How does a small protein grip a surface where acidic side chains crowd around a few nonpolar ones? Burying the nonpolar groups is useful, but any charge or backbone amide covered along with them needs a partner to replace the water it loses. That was the problem posed by this site, a helix and its neighboring strands and loops on a PepSY domain-containing protein from Xanthomonadaceae.

The target had this sequence: MKSLCAGAALGLAVAAAPAAADPSNKWRIEISSDADSAGTIVFELLPVGGEPIAVAVQVPDETDENDVADLIRDTMEAQLAGRYSVEVDDGEDVLVKKLDGAADFDLRVRESTVADLGINLDRE

The design began as this helical minibinder of 88 residues: QSEEERAIERFRSMPEEEREKFVEAHGRVIERMERIAEKKGNEEEAIEAIAAYLLSFVEVFAENYRSNPENALLNFMGDSEAVRELLQ

The predicted pose of the binder on its target:
Amino acid sequence: MKSLCAGAALGLAVAAAPAAADPSNKWRIEISSDADSAGTIVFELLPVGGEPIAVAVQVPDETDENDVADLIRDTMEAQLAGRYSVEVDDGEDVLVKKLDGAADFDLRVRESTVADLGINLDRE
Amino acid sequence: QSEEERAIERFRSMPEEEREKFVEAHGRVIERMERIAEKKGNEEEAIEAIAAYLLSFVEVFAENYRSNPENALLNFMGDSEAVRELLQ
Repeated sequence: MKSLCAGAALGLAVAAAPAAADPSNKWRIEISSDADSAGTIVFELLPVGGEPIAVAVQVPDETDENDVADLIRDTMEAQLAGRYSVEVDDGEDVLVKKLDGAADFDLRVRESTVADLGINLDRE
Repeated sequence: QSEEERAIERFRSMPEEEREKFVEAHGRVIERMERIAEKKGNEEEAIEAIAAYLLSFVEVFAENYRSNPENALLNFMGDSEAVRELLQ
């Protein structure tokens, strides 16, 4: 069902160019709860002067926080190993570091359908 | 030729050693999903999660490739002689 009144909000959101808010050579993804549903987390990396890089992480239902961190690490390693090093620190934190030659980057959760999952991103 | 078809062609043309690294990396994700499902005694969940992972990887890689083919390959596979030859 389409609506003329809803079109302006969508157009503004789509037209906004993503800008690196606070680029860094390293980001920490902190997982602070279990996943209460199955779902997808889409992370987006935005290198300075470059284009967004999307990574989709699939999380099964009732996955504990350490397994969520491991899934994020394994998925990012599988898909980004050419320019990024990804490791788990302290069981539930994921460190994403650029390799030599890659630009500093911003990291965000573009979207998530995993219910009540605590995710915090910290620039390092 | 679709972006997915181009990505598949490039994968097929890479040296066997590089393909093995790719398969091994995705294998770790698949293995992780199997272990999570085992903890819960739910084999069907692993199958669903693996299928979702593979479909989402294809979709996301195609998105990244449409944005910048060179970056998509370099982010994914790294800067190697094989990748540089594929990009020429």

Every structure here was modelled, so take each effect on binding as a prediction, with no measurement behind it. At the start, the binder's second helix lay along the target's D67, D70, L71, D74 and A78. Its third helix crossed the strand from I53 to Q58, and its fourth reached Q79 and the loop beyond. A script chose the substitutions, all in the binder, and each variant was built on the best design so far and compared with it.

The first variant changed V to L at position 58, and the modelled interaction stayed about the same. Neither side chain in this third-helix position had steady contact with the target, so the extra carbon had nothing there to grip. Valine stayed.

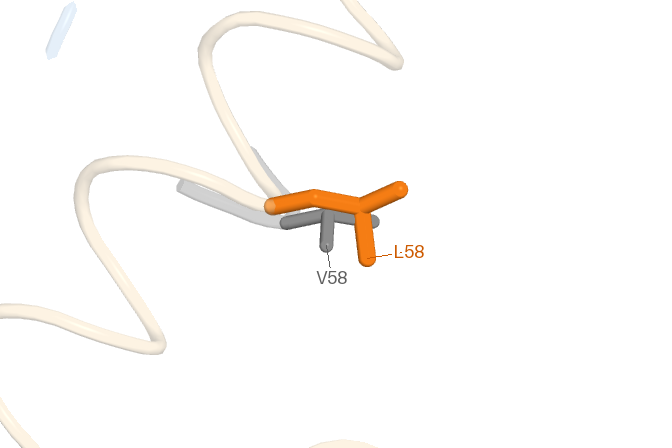
V to L at position 58, with the old side chain gray and the new one orange; target residues, blue in these close-ups, are too distant to appear. These views use one predicted model apiece and draw its polar contacts as dashes; the discussion ignores those that don't recur across predictions.

Pairing A to V at position 49 with N to W at position 64 was predicted to weaken binding greatly. The valine pressed against the target's Q58 and P60, which alanine had only grazed. But the binder's N64 had rested on the target's I53 and hydrogen-bonded to the backbone of A54, and tryptophan did neither. The binder shifted, and its V60 and E63 lost their hold on the target's strands. Losing the amide was a plausible cause, though crowding by valine could have contributed. Both were dropped.

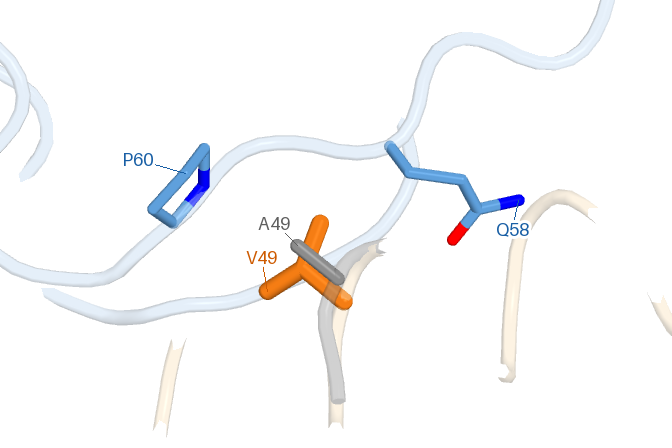
A to V at position 49, with the target's Q58 and P60.

With H to Q at position 26, predicted affinity was essentially unchanged. Histidine in the second helix had leaned on the target's A78, whereas glutamine scarcely reached it, suggesting that this contact mattered little. Histidine remained.

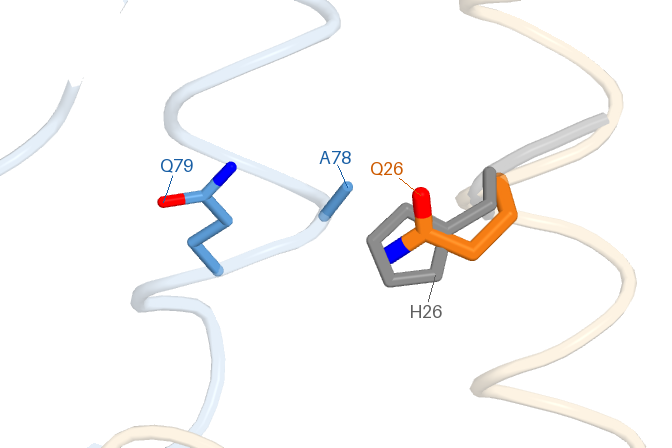
H to Q at position 26, with the target's A78 and Q79.

L to Q at position 74 was computed to be roughly neutral. Leucine in the fourth helix lay against the target's R83, and glutamine hydrogen-bonded to it instead. Arginine offers both a carbon stem and a polar tip, which may explain the even trade. Leucine was retained.

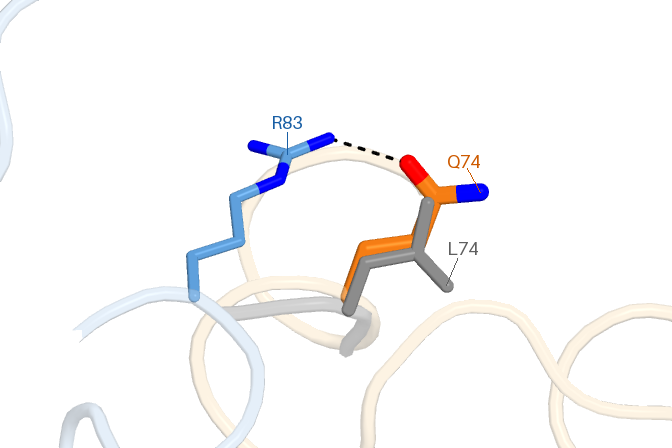
L to Q at position 74, with the target's R83.

Next came F to Y at position 57 with N to L at position 64, and the predicted effect was negative. Tyrosine preserved the ring's contact with the target's Q79 and added a hydrogen bond to the backbone of A56. Leucine, however, could not replace the asparagine's bond to the target's A54 and lost steady contact altogether. The binder moved, and its K40 let go of the target's D61. Neither substitution was kept.

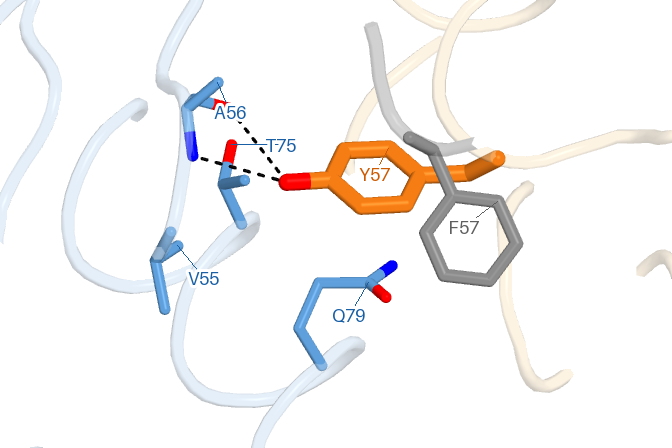
F to Y at position 57, with the target's V55, A56, T75 and Q79.

K to A at position 40, together with E to P at position 63, was expected to reduce affinity sharply. The binder's K40 had hydrogen-bonded to the backbone of the target's D61, and its E63 had formed a salt bridge with the target's R110. Neither replacement could do those jobs, and proline also tends to disrupt a helix. No reliable bound arrangement emerged, so these explanations remained tentative, and the pair was discarded.

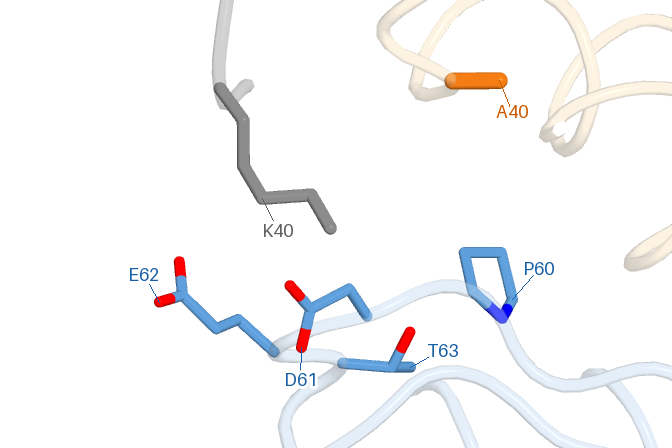
K to A at position 40, overlaid on the earlier design's pose, with the target's P60 through T63.

When N became Q at position 75, the modelled interaction got stronger. Asparagine in the fourth helix had touched the target's I53, hydrogen-bonded to R83, and made backbone hydrogen bonds with A81 and G82. Glutamine instead lay against the target's Q79 and hydrogen-bonded both to it and to the backbone of A54. The extra methylene apparently let the amide link the target's strand and helix. This became the best design so far.

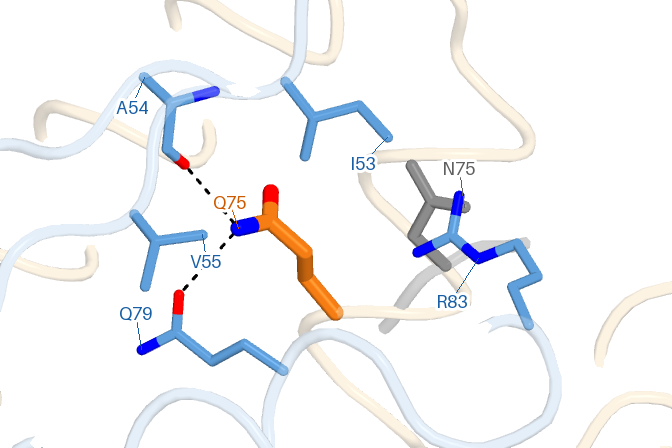
N to Q at position 75, with the old binder overlaid on the new pose, near the target's I53, A54, V55, Q79 and R83.

The combination of N to L at position 64 and Q to L at position 75 was computed to be very unfavorable. Both amides had hydrogen-bonded to the backbone of the target's A54. Neither leucine found steady contact, and the binder slid to a different position. The edge of a strand exposes polar backbone groups, which hydrocarbon side chains probably left unsatisfied. The amides stayed.

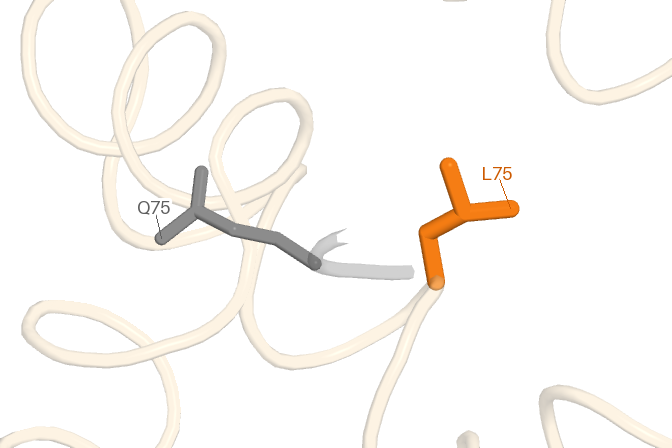
Q to L at position 75, with the old binder overlaid on the new pose and no target residue near enough to show.

Another variant combined H to F at position 26, R to K at position 28 and R to K at position 66, and was expected to enhance affinity. Phenylalanine only brushed the target's A78, where histidine had rested on A78 and Q79. The binder's K28 skimmed the target's D74 and E77, little more than arginine had done, and position 66 had no steady contact either way. Elsewhere, the binder's A25 settled onto the target's A78, but the contacts offered no clear explanation. All three were carried forward.

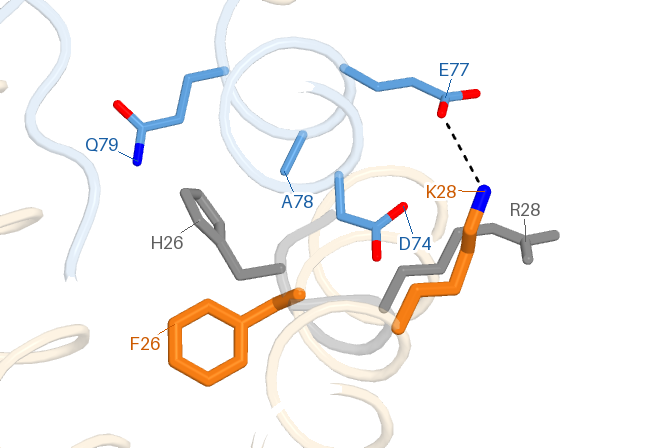
R to K at position 28 and H to F at position 26, with the target's D74, E77, A78 and Q79.

For K to L at position 40 plus F to Y at position 57, the predicted effect was strongly negative. Leucine lacked the amino group that had reached the backbone of the target's D61, while tyrosine added a hydroxyl to the ring that had lain on Q79. The complex could not be modelled with confidence. Each position had now been altered in two losing variants, but never alone, so the blame could not be divided. Both reverted.

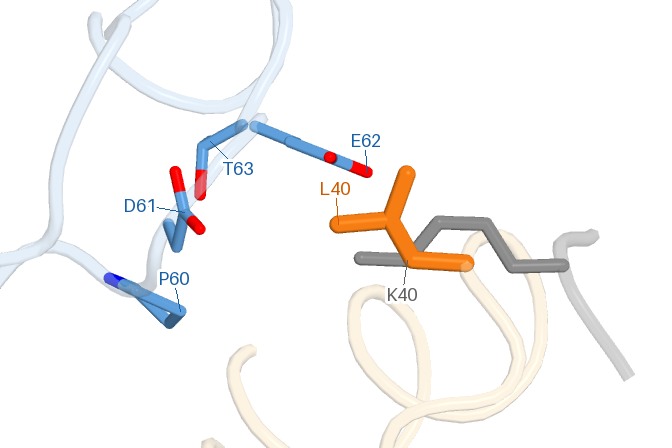
K to L at position 40, with the target's P60, D61, E62 and T63.

F to E at position 76 made the modelled interaction much weaker. The fourth helix's phenylalanine had covered the target's Q79, and glutamate made no lasting contact. The binder shifted, with its S67 and N71 releasing the target's E51. A carboxylate was probably a poor replacement for a broad nonpolar face, especially against an already acidic target. Phenylalanine was restored.

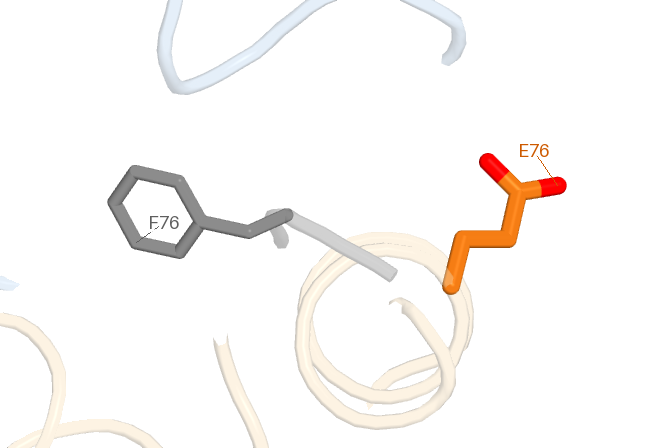
F to E at position 76, with the old binder overlaid on the new pose and no target residue close enough to draw.

Changing A to S at position 49 and N to D at position 68 was predicted to strengthen binding. Serine, like alanine, only grazed the target's Q58 and P60. Aspartate, in a binder loop, rested against the target's E51 as asparagine had, despite the like charge. The binder's Y53 regained a hydrogen bond to the target's Q79, which may have helped, though the substituted residues' own contacts did not explain the gain. Both entered the best design so far.

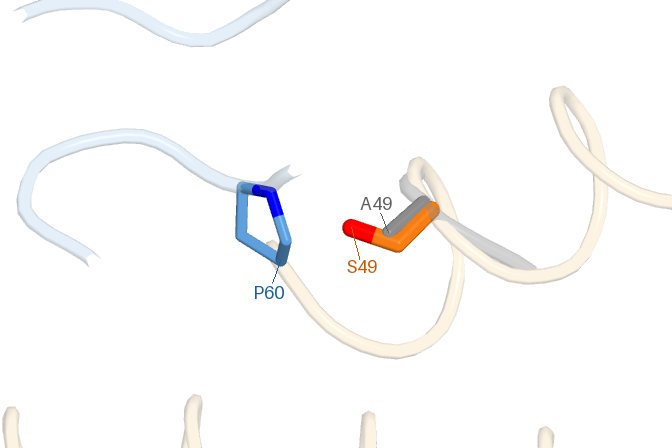
A to S at position 49, with the target's P60.

N to A at position 64 with F to W at position 76 was computed to be highly unfavorable. Alanine removed the amide that had bonded to the target's A54, and tryptophan put a larger ring where phenylalanine had met Q79. With no trustworthy model of the complex, a lost hydrogen bond and a poor fit both remained possible causes. The pair was set aside.

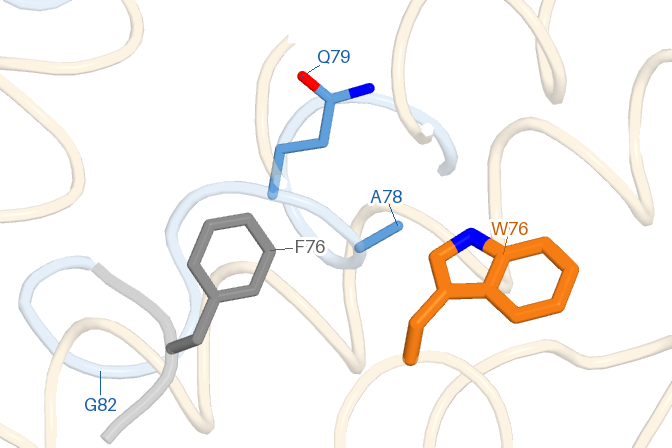
F to W at position 76, overlaid on the earlier design's pose, with the target's A78, Q79 and G82.

On its own, A to R at position 25 was expected to reduce affinity substantially. Alanine in the second helix had simply sat against the target's A78. Arginine spread over the target's E77, A78 and A81 and hydrogen-bonded to the backbone of E77 and A78. Yet the binder's Y53 came off the target's T75, so the bulkier residue may have disturbed the fit nearer the center. Alanine stayed.

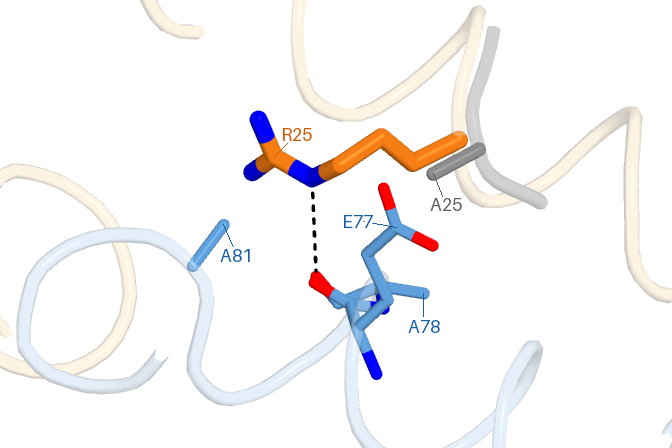
A to R at position 25, with the target's E77, A78 and A81.

With A to R at position 25, M to L at position 33 and S to N at position 56, the modelled interaction got weaker. Arginine made the same contacts as before. Leucine kept methionine's contact with the target's L71 but exchanged Q58 for P60, and asparagine kept serine's hydrogen bond to the target's Q58 while also reaching T40. The binder's Y53 lost both T75 and Q79 on the target. None was adopted.

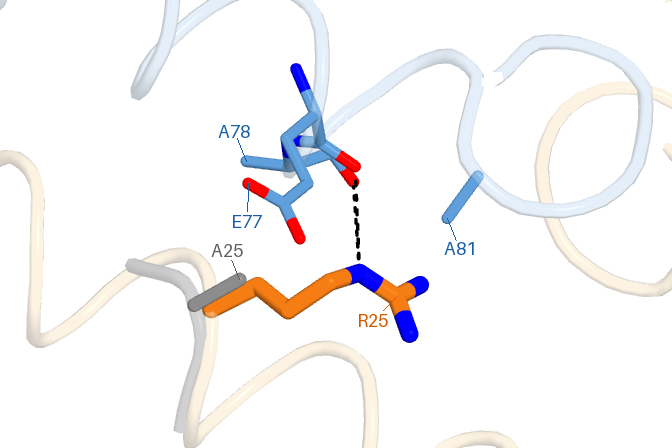
A to R at position 25, alongside the target's E77, A78 and A81.

R to K at position 10, E to Q at position 20 and M to L at position 33 were together predicted to weaken binding markedly. The first two made no steady target contact before or after, though they could have affected the binder's fold. Leucine again traded the target's Q58 for P60, and the binder's Y53 again left T75 and Q79. A branched side chain may have fitted differently from flexible methionine, but its role was not isolated. All three were dropped.

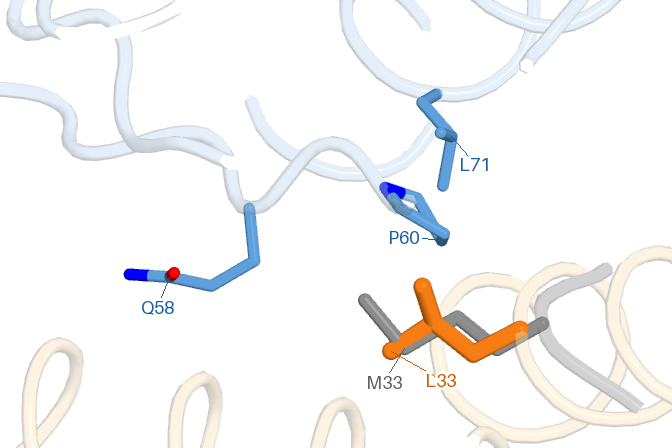
M to L at position 33, with the target's Q58, P60 and L71.

A to R at position 25 with F to L at position 61 had a large negative predicted effect. Arginine lay on the target's A78 and A81, this time without hydrogen bonds. Leucine just reached the target's Q79, where phenylalanine had made no steady contact. The binder's Y53 once more lost its partners, and arginine alone could have accounted for the decline. Neither was retained.

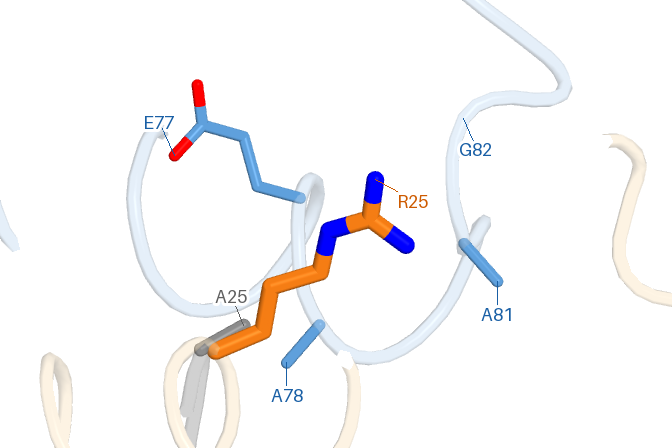
A to R at position 25, with the target's E77, A78, A81 and G82.

Combining A to R at position 25 with S to N at position 56 was expected to lower affinity considerably. Arginine hydrogen-bonded to the backbone of the target's A78 and asparagine to T40 and Q58, but the binder's Y53 was again displaced. The milder loss when L33 accompanied this pair suggested that leucine partly compensated in that setting. These substitutions were also discarded.

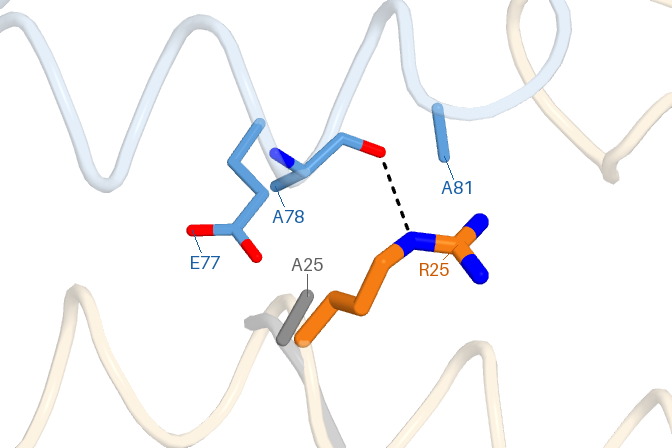
A to R at position 25, next to the target's E77, A78 and A81.

The best design overall therefore carried F26, K28, S49, K66, D68 and Q75, and was predicted to bind much more strongly than the starting design, with a confidently modelled interface.

Its sequence was: QSEEERAIERFRSMPEEEREKFVEAFGKVIERMERIAEKKGNEEEAIESIAAYLLSFVEVFAENYKSDPENALLQFMGDSEAVRELLQ

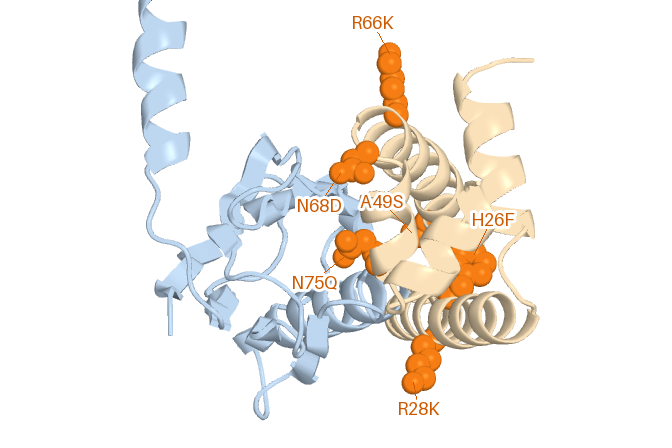
The final complex, with the target pale blue, the binder pale orange and the side chains that differ from the start as orange spheres.

So what did this target want? Near the strand edge, the predictions favored amides at binder positions 64 and 75. N64 bonded to the target's A54 backbone, and every variant replacing it lost ground, although always with another substitution present. Q75 was the only gain isolated to one residue. In the final model it lay against the target's I53, L80 and R83, with backbone bonds to A81 and G82, so its first hydrogen bonds could not be the whole explanation.

Around the target's Q79, the predictions favored keeping the aromatic Y53, F57 and F76, and opposite A78, a small alanine at position 25. The best model also used the binder's M33 and I36 to cover the target's L71, and S56 to hydrogen-bond to Q58. Its R32 and K39 paired with the target's acidic helix, K40 reached the D61 backbone, and E63 met R110, though none of these was tested alone.

The predictions argued against glutamate at binder position 76, arginine at 25 and, less directly, nonpolar replacements for the amides or K40. Above all, they favored preserving the fit of the whole interface, since new contacts at one position repeatedly came at the expense of others.